Side-chain preferences of an antibody Fv against a DUF2442 domain-containing protein

A site built from strands and adjoining loops, with hydrophobic side chains interspersed among polar and charged ones, poses a double chemical problem. A binder must cover the nonpolar surface, yet any polar group it buries loses water and needs a new partner. An antibody Fv faced this problem on a bacterial DUF2442 domain-containing protein.

Target sequence: MFYKIKNVNLLSEYNLLIEFQNNVKKIYDVKPLIEKYSSFKDLINIKGLFKQVKIDKGGYGISWNDNIDLSCNTLWNEGRLI

Starting Fv: VH: QVQLVQSGAEVKKPGASVKVSCKAFGYTFTSYLMHWVRQAPGQGLEWVGWIIIKVGYTNYAQKFQGRVTMTRDTSISTAYMELSRLRSDDTAVYYCARSLEGGSGMYSPGYWGQGTMVTVSS VL: DIQMTQSPSSVSASVGDRVTIACRASQSISNELNWYQQRPGKAPQLLIYAATNLQSGVPSRFSGSGSGTDFTLTINSLQPEDFATYYCQQSYYRLVTFGGGTKLEIK

Co-folded model of the target and the binder:
């Protein structure tokens, strides 16, 4: 519950500003995943795809499409507290 | 190219407030943080605070907590810093500065406005 | 708060000299240290970010080194336009802090 996602906002250079239901805010850098995983490379290669990020039903993750997603646990544990 | 244009010089009496504006050009205004930094005559740089433009979340240096308010108007790409209960030692040049890129650059003032002189005198 | 201590507070040097300026953080800041140049009457300009990376347009005679708590700005072959005050700044902690500055005077 404390790390369910309330809001996601885009920042520069494929960074996300994530607000959790407990009002904690973190910044998550997607670039390392883009460099490491071929599925994440579509975020650069498909025009407009990065901006289409949505919070998954229930707040347990975010998705860009059926192939590209991140769990709330990943965003919580790896995000930089602000 | 990134450009920050600040409002003009201000002369204030002790106890008054001042609001400095910083208009942004040449980049996506909502994608970055805006820092505010001041410099008293002959002195070093002093960080006042930052604002995350997208959401309006702020963080201030402790000495300014309770006297400073940072805001923005995204419709005109403009950041503001208001300092209240002015005293003579608030006399300084006040700078806005956009952060560098990404999460690694958020605490790095990268691109600076020209500065706004605020003089507080009786 | 992280205190940033610069030394020396001022230095006089001649054109062509090599100048070093030190910056020490009160706690480890990894490599998250920036250097700024401020010419008289002008806004500061970023020279170096992340301890060692030159900002676009900065001459190669400027270099940065260090990590953890101890950092150095070096100017090789000092030029007349390098007359300025130099500041370090930590970008590791969300409460930003600057060093006290080092004034470089050209003899």
């Amino acid at each position: 519950m404390f790390y369910k996602i309330k809001n996601v906002n885009l920042l520069s250079e494929y960074n996300l500003l994530i607000e959790f239901q407990n009002n904690v805010k973190k910044i998550y850098d997607v670039k390392p995943l883009i460099e490491k995983y071929s599925s994440f490379k579509d975020l650069i290669n498909i025009k407009g795809l990065f901006k289409q990020v949505k919070i998954d039903k229930g707040g347990y993750g975010i998705s860009w499409n059926d192939n590209i997603d991140l769990s709330c646990n990943t965003l919580w544990n790896e995000g930089r507290l602000i | 190219q990134v450009q920050l244009v600040q409002s003009g010089a201000e002369v204030k009496k002790p106890g008054a407030s001042v609001k400095v504006s910083c208009k942004a050009f040449g980049y996506t205004f909502t994608s970055y943080l805006m820092h505010w930094v001041r410099q008293a005559p002959g002195q070093g740089l002093e960080w006042v605070g930052w604002i995350i433009i997208k959401v309006g979340y702020t963080n201030y240096a402790q000495k300014f907590q309770g006297r400073v308010t940072m805001t923005r108007d995204t419709s005109i790409s403009t950041a503001y810093m208001e300092l209240s209960r002015l005293r003579s030692d608030d006399t300084a040049v006040y700078y806005c500065a956009r952060s560098l890129e990404g999460g690694s650059g958020m605490y790095s003032p990268g691109y600076w406005g020209q500065g706004t002189m605020v003089t507080v005198s009786s | 708060d992280i205190q940033m201590t610069q030394s020396p507070s001022s230095v006089s040097a001649s054109v062509g000299d090599r100048v070093t300026i030190a910056c020490r953080a009160s706690q480890s800041i990894s490599n998250e240290l920036n250097w700024y140049q401020q010419r008289p009457g002008k806004a500061p300009q970023l020279l170096i970010y992340a301890a060692t990376n030159l900002q676009s347009g900065v001459p190669s005679r400027f270099s940065g080194s260090g990590s953890g708590t101890d950092f150095t700005l070096t100017i090789n072959s000092l030029q007349p336009e390098d007359f300025a005050t130099y500041y370090c700044q930590q970008s590791y902690y969300r409460l930003v802090t600057f060093g006290g500055g080092t004034k470089l005077e050209i003899k």

Every structure and outcome here reflects a computational prediction of the interface, and none was measured in a laboratory. Residues are numbered sequentially along each chain, without an antibody numbering scheme, and binder residues are marked VH or VL. Each variant was made from, and compared with, the best design up to that point, called the template.

In the starting model, hydrogen bonds involving the backbone joined VH Ser31 and VH Gly102 to target Ser12, and VH Gly103 to target Asn15 and Arg80. VH Lys54, Val55 and Tyr57 lay against target Asn9, Leu17 and Lys25, respectively, while VH Met106 covered target Ile27 and Ile82. VL Glu32 formed a salt bridge with target Arg80.

The first variant carried VH Thr30Trp, and predicted affinity decreased. The threonine, in CDR-H1, had only grazed target Leu11. The tryptophan variant could not be placed reliably, so its contacts were unknown, but the large indole may have been hard to accommodate at this edge of the interface.

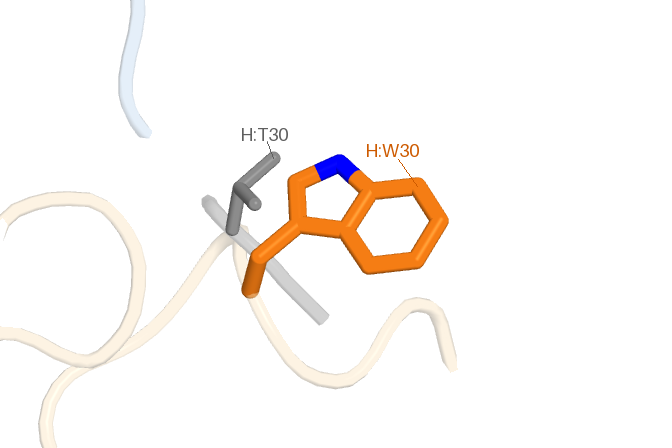
VH Thr30Trp, with no target residue near enough to draw; close-ups show the old side chain in gray, the new one in orange and target residues in blue. Each close-up shows one of several predicted models, with close polar atoms joined by dashes; only those that persist from model to model count as bonds in the text.

With VH Ile52Leu, the modelled interaction got weaker. This CDR-H2 isoleucine had made marginal contact with target Leu17 and Ile82, and no dependable structure emerged for its replacement. Since the two residues are isomers, the result suggested that the position of the branch mattered.

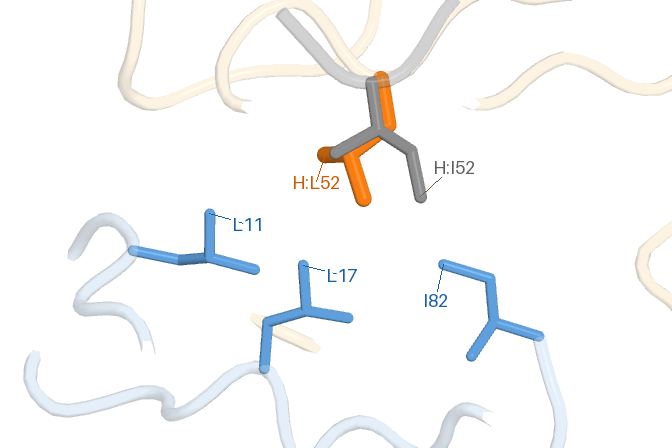
VH Ile52Leu beside target Leu11, Leu17 and Ile82.

VL Tyr92Gln, in CDR-L3, was predicted to destabilize the complex. The tyrosine had formed a backbone hydrogen bond to target Arg80, which glutamine could in principle also supply. The variant's binding geometry was uncertain, leaving a supporting role for the aromatic ring as only a possibility.

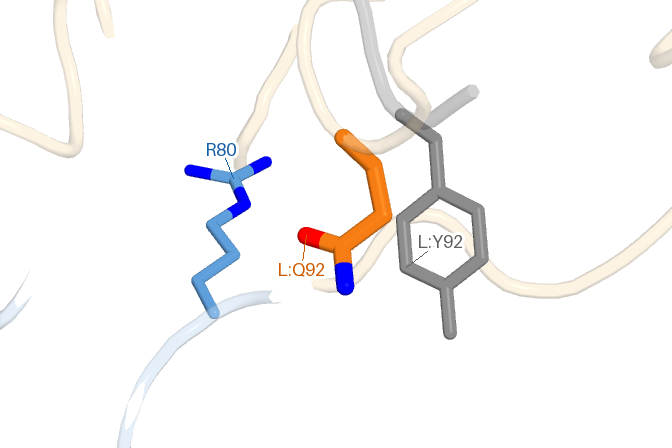
VL Tyr92Gln with target Arg80.

Combining VH Thr30Ile with VH Gly102Asn sharply decreased predicted affinity. The threonine had lightly touched target Leu11, and the CDR-H3 glycine had hydrogen-bonded through its backbone to target Ser12. Neither replacement could be located with confidence. Crowding at the former glycine was plausible, but this variant did not separate the two edits.

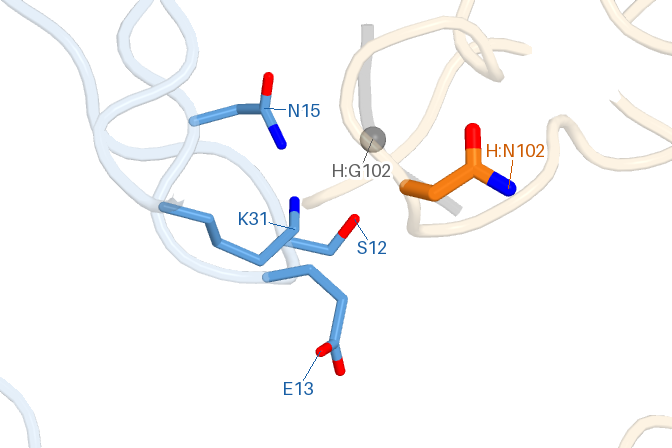
VH Gly102Asn among target Ser12, Glu13, Asn15 and Lys31.

VH Lys54Leu weakened the modelled interaction. The CDR-H2 lysine had rested against target Asn9, whereas the leucine variant gave no trustworthy arrangement. The edit both removed a charge and exchanged a flexible chain for a forked one, and either could have been responsible.

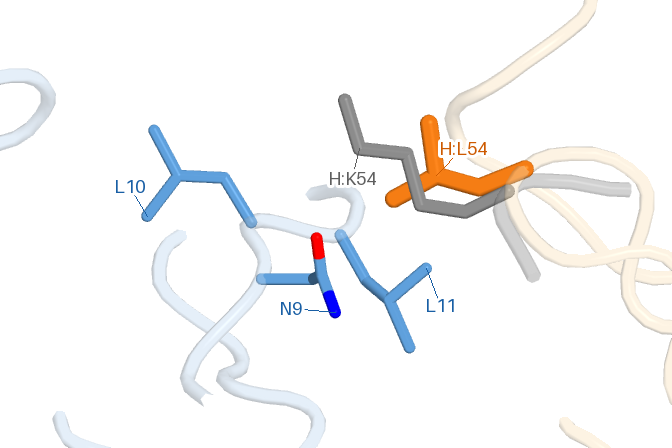
VH Lys54Leu near target Asn9, Leu10 and Leu11.

Predicted affinity was essentially unchanged by VH Glu101Asp, and the template was retained. The CDR-H3 glutamate had lain against target Glu13, while the shorter aspartate only brushed target Ser12 and Glu13. The hydrogen bonds from VH Gly103 to target Asn15 and Arg80 disappeared, as did the VL Glu32 salt bridge. These losses left the neutral outcome unexplained, although reduced contact between like charges may have compensated.

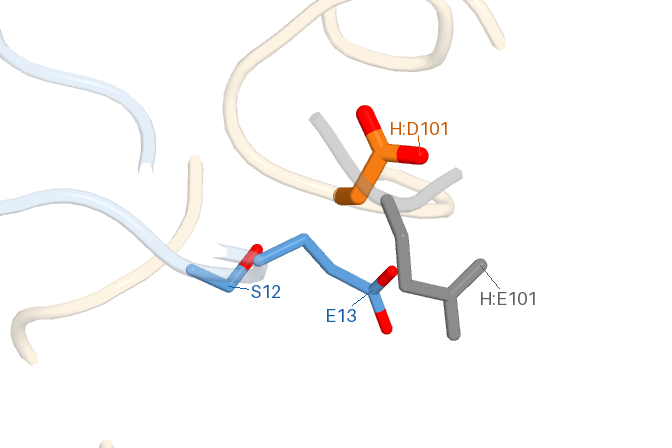
VH Glu101Asp next to target Ser12 and Glu13.

Together, VH Tyr32Pro and VH Ile52Leu were predicted to destabilize the complex severely. The CDR-H1 tyrosine had leaned on target Ser12, and the isoleucine had skimmed target Leu17 and Ile82; the new contacts could not be established. Because VH Ile52Leu alone had cost less, the proline probably added to the damage, perhaps by removing the ring or distorting the loop.

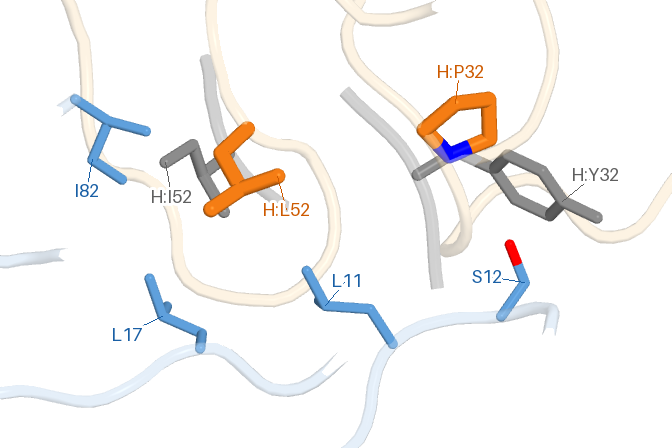
VH Tyr32Pro and VH Ile52Leu with target Leu11, Ser12, Leu17 and Ile82.

The modelled interaction became much weaker with VH Gly102Glu. No reliable structure showed what became of the backbone hydrogen bond to target Ser12. Glycine permits close approach and backbone angles that other residues disfavor, and either property may have been needed here. A new carboxylate near target Glu13 could have added repulsion.

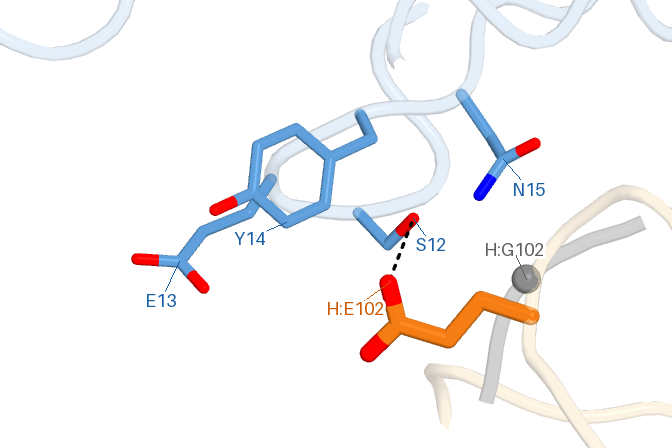
VH Gly102Glu alongside target Ser12, Glu13, Tyr14 and Asn15.

VH Leu33Phe increased predicted affinity. The CDR-H1 leucine had made no consistent contact with the target, whereas phenylalanine reached target Ile27. VH Ile52 also settled against target Leu17 and VH Met106 against target Arg80, although VH Gly103 lost its hydrogen bond to that arginine. The larger ring apparently filled space over the hydrophobic strand surface and tightened the surrounding packing. This variant became the template.

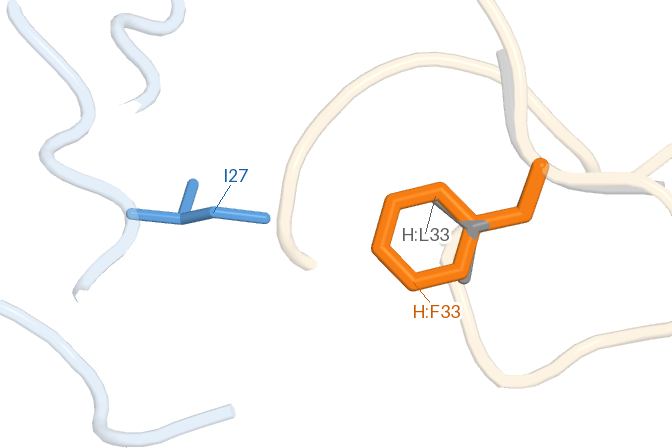
VH Leu33Phe with target Ile27.

On that template, VH Val55Leu caused a large decrease in predicted affinity. The CDR-H2 valine had sat against target Leu17, and the leucine variant could not be positioned with any certainty. As both residues are hydrophobic, the likely difficulty was shape, with leucine too long for an already close fit.

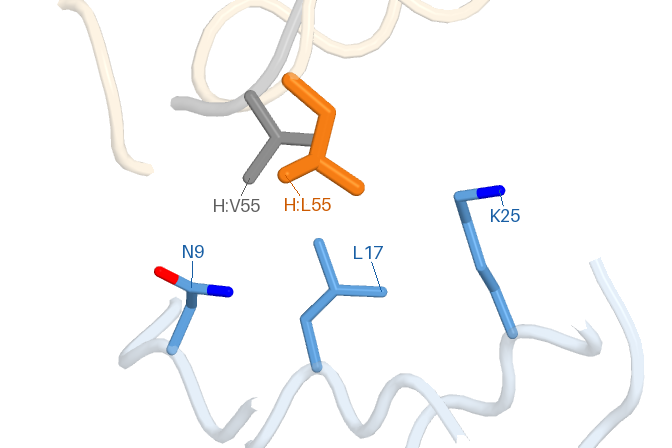
VH Val55Leu near target Asn9, Leu17 and Lys25.

VH Glu101Pro made the modelled interaction much stronger. Proline lay against target Glu13 just as glutamate had, so the contacts alone did not account for the gain. The edit removed a negative charge beside an acidic target residue, which aspartate had not done, and the ring may also have restrained CDR-H3 just ahead of its hydrogen-bonding glycines. It joined VH Leu33Phe in the template.

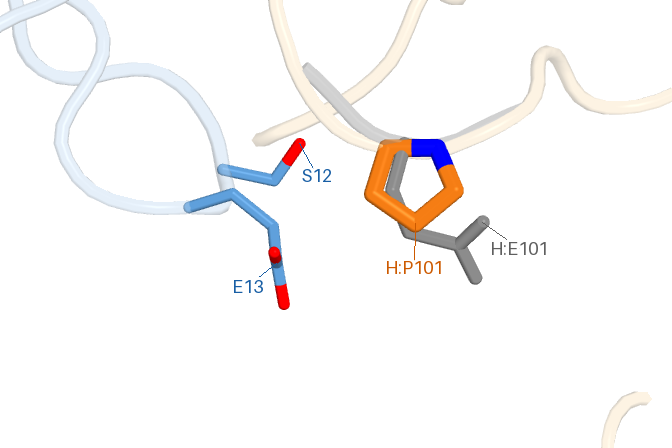
VH Glu101Pro beside target Ser12 and Glu13.

When VL Tyr92Gln was tested in this background, predicted affinity again decreased. This time the model was interpretable, and glutamine kept the backbone hydrogen bond to target Arg80. VH Gly103 regained its bond to that arginine and VL Arg94 closed on target Ile82, but the VL Glu32 salt bridge was lost. The tyrosine ring may therefore have helped to hold the charged pair in place.

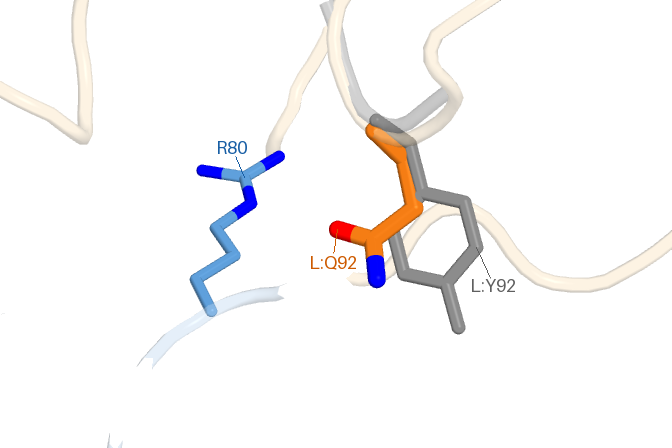
VL Tyr92Gln and the target residue Arg80.

VH Val55Asn was predicted to destabilize the complex greatly. Valine had provided a nonpolar partner for target Leu17, and where asparagine would sit remained unresolved. An amide facing leucine would probably shed water without gaining hydrogen bonds. Taken with VH Val55Leu, this suggested that the position required both compactness and hydrophobicity.

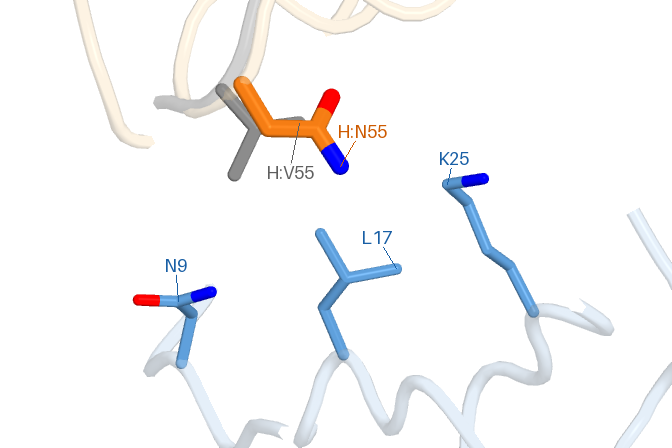
VH Val55Asn among target Asn9, Leu17 and Lys25.

With VL Arg94Ile, in CDR-L3, the modelled interaction got far weaker. Arginine had scarcely reached target Ile82, whereas isoleucine packed against it, and VH Tyr107 replaced VH Met106 in packing against target Arg80. These contacts did not explain so large a loss. The arginine's charge or length may have supported the neighboring loops in ways that a hydrophobic contact could not replace.

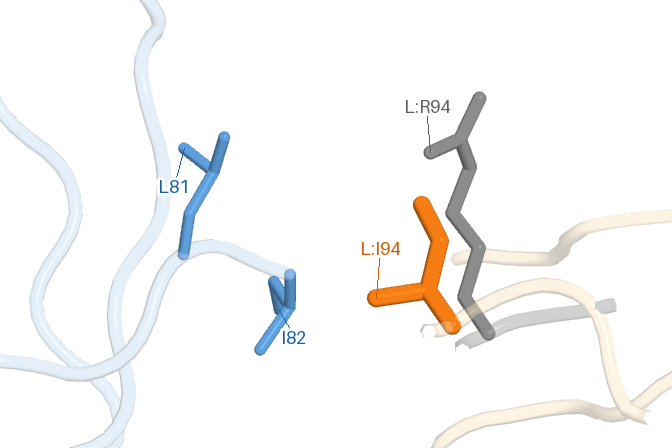
VL Arg94Ile with target Leu81 and Ile82.

Predicted affinity decreased steeply for the variant pairing VH Ser31Gly with VH Ile52Tyr. The serine had both touched target Ser12 and shared a main-chain hydrogen bond with it, while the isoleucine had rested on target Leu17. No credible arrangement was obtained for the variant. Glycine might have loosened CDR-H1 and tyrosine might have overfilled its space, but their contributions could not be distinguished.

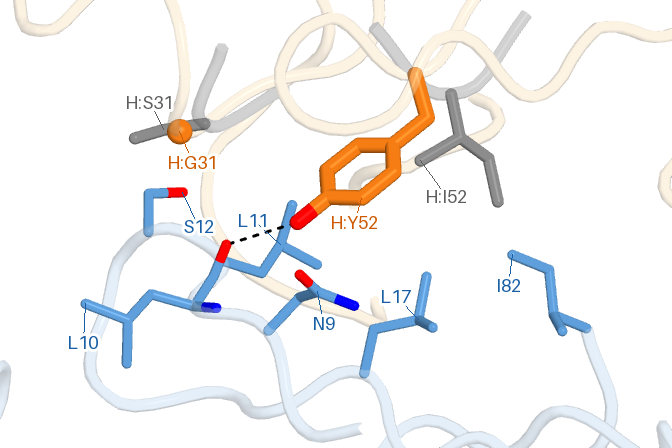
VH Ser31Gly and VH Ile52Tyr with target Asn9, Leu10, Leu11, Ser12, Leu17 and Ile82.

VH Tyr107Phe, in CDR-H3, was predicted to destabilize the complex. In the template, tyrosine made only glancing contact with target Arg80, Leu81 and Ile82. Phenylalanine packed more closely against target Arg80 and Ile82, and VL Arg94 also gained packing with the latter. The added contact did not explain the result, which hinted that the hydroxyl was useful, perhaps in facing solvent or orienting the loop.

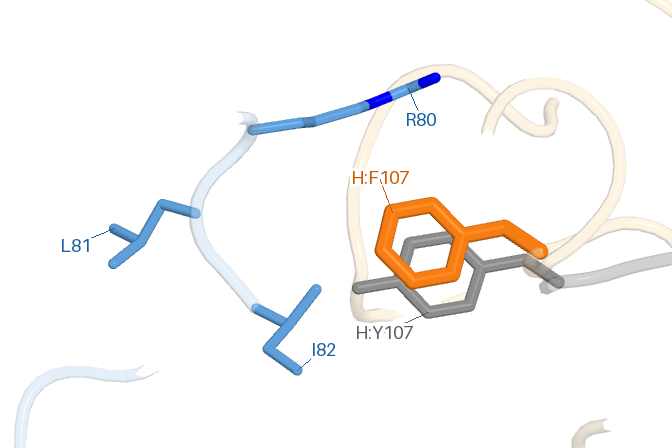
VH Tyr107Phe near target Arg80, Leu81 and Ile82.

VH Gly102Lys greatly weakened the modelled interaction. The glycine's backbone had bonded to target Ser12, and the lysine variant's own contacts could not be determined. A positive charge near target Glu13 might have seemed suitable, yet variants with neutral, acidic and basic replacements had now all fared badly, the first alongside another edit. The simplest inference was that the position tolerated side chains poorly, whatever their charge.

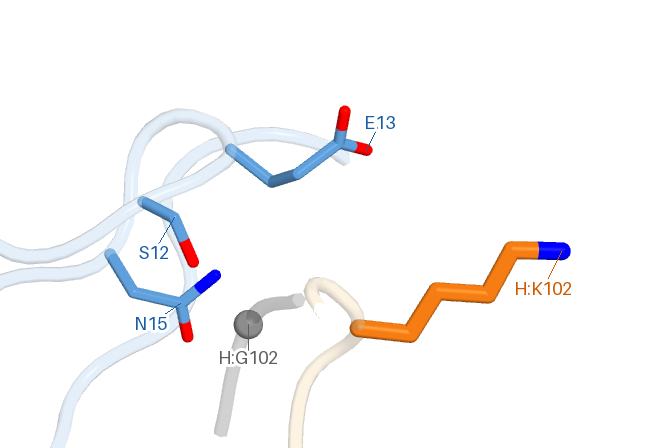
VH Gly102Lys laid onto the earlier design's pose, with target Ser12, Glu13 and Asn15.

The combination of VH Lys54Val and VH Met106Ile was predicted to stabilize the complex. Valine preserved the contact with target Asn9, and isoleucine, in CDR-H3, kept the contact with target Ile27 while giving up that with target Arg80. VH Ser31 gained packing against target Leu11, and VH Gly103 recovered its hydrogen bond to target Arg80 as VL Tyr92 lost its own. Both new residues are β-branched and less flexible than their predecessors, which may have lowered the cost of ordering them. Neither edit could be credited alone, and the earlier loss with VH Lys54Leu argued against charge removal as a sufficient explanation. Both were carried forward.

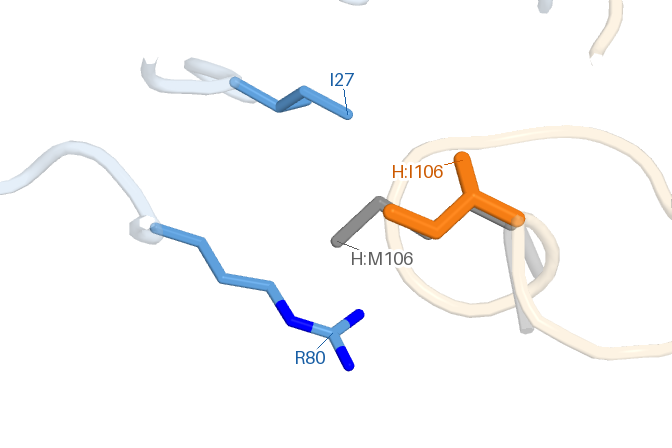
VH Met106Ile beside target Ile27 and Arg80.

This variant was the best of the series, combining VH Leu33Phe, Lys54Val, Glu101Pro and Met106Ile with an unchanged VL. Its interface was modelled with confidence, and its predicted affinity was far higher than that of the starting Fv.

Final Fv: VH: QVQLVQSGAEVKKPGASVKVSCKAFGYTFTSYFMHWVRQAPGQGLEWVGWIIIVVGYTNYAQKFQGRVTMTRDTSISTAYMELSRLRSDDTAVYYCARSLPGGSGIYSPGYWGQGTMVTVSS VL: DIQMTQSPSSVSASVGDRVTIACRASQSISNELNWYQQRPGKAPQLLIYAATNLQSGVPSRFSGSGSGTDFTLTINSLQPEDFATYYCQQSYYRLVTFGGGTKLEIK

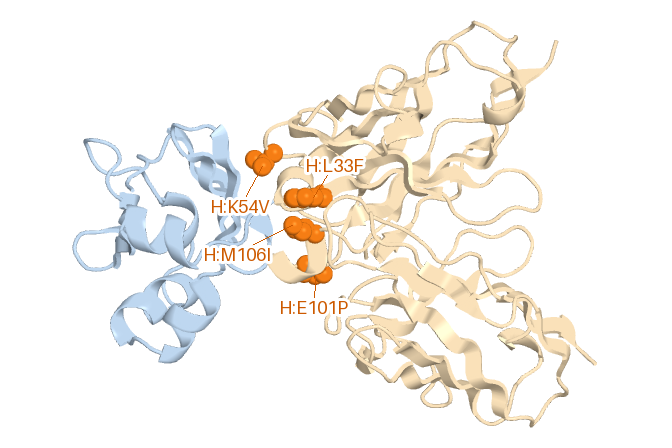
The whole final complex, with the target in pale blue, the binder in pale orange and the side chains that differ from the start as orange spheres.

Overall, the predictions favored closely fitted hydrophobic side chains over the target's nonpolar patch. VH Phe33 and Ile106 suited the region around target Ile27, VH Ile52 and Val55 covered target Leu17, and VH Trp50 met target Ile82. Alongside them, VH Val54 and Tyr57 lay against target Asn9 and Lys25. Shape appeared to matter beyond hydrophobicity, since leucine was disfavored at VH positions 52, 54 and 55.

At the polar part of the site, the predictions favored backbone hydrogen bonds from VH Ser31, Gly102 and Gly103 to target Ser12, Asn15 and Arg80, with VH Tyr32 against target Ser12 and proline in place of an acid at VH position 101. Around target Arg80 and Ile82, they favored keeping the VL Glu32 salt bridge, VL Tyr92, VL Arg94 and VH Tyr107. The single changes they most strongly discouraged were adding a side chain at VH position 102, making VH position 55 longer or polar, and trading VL Arg94 for a hydrophobic contact.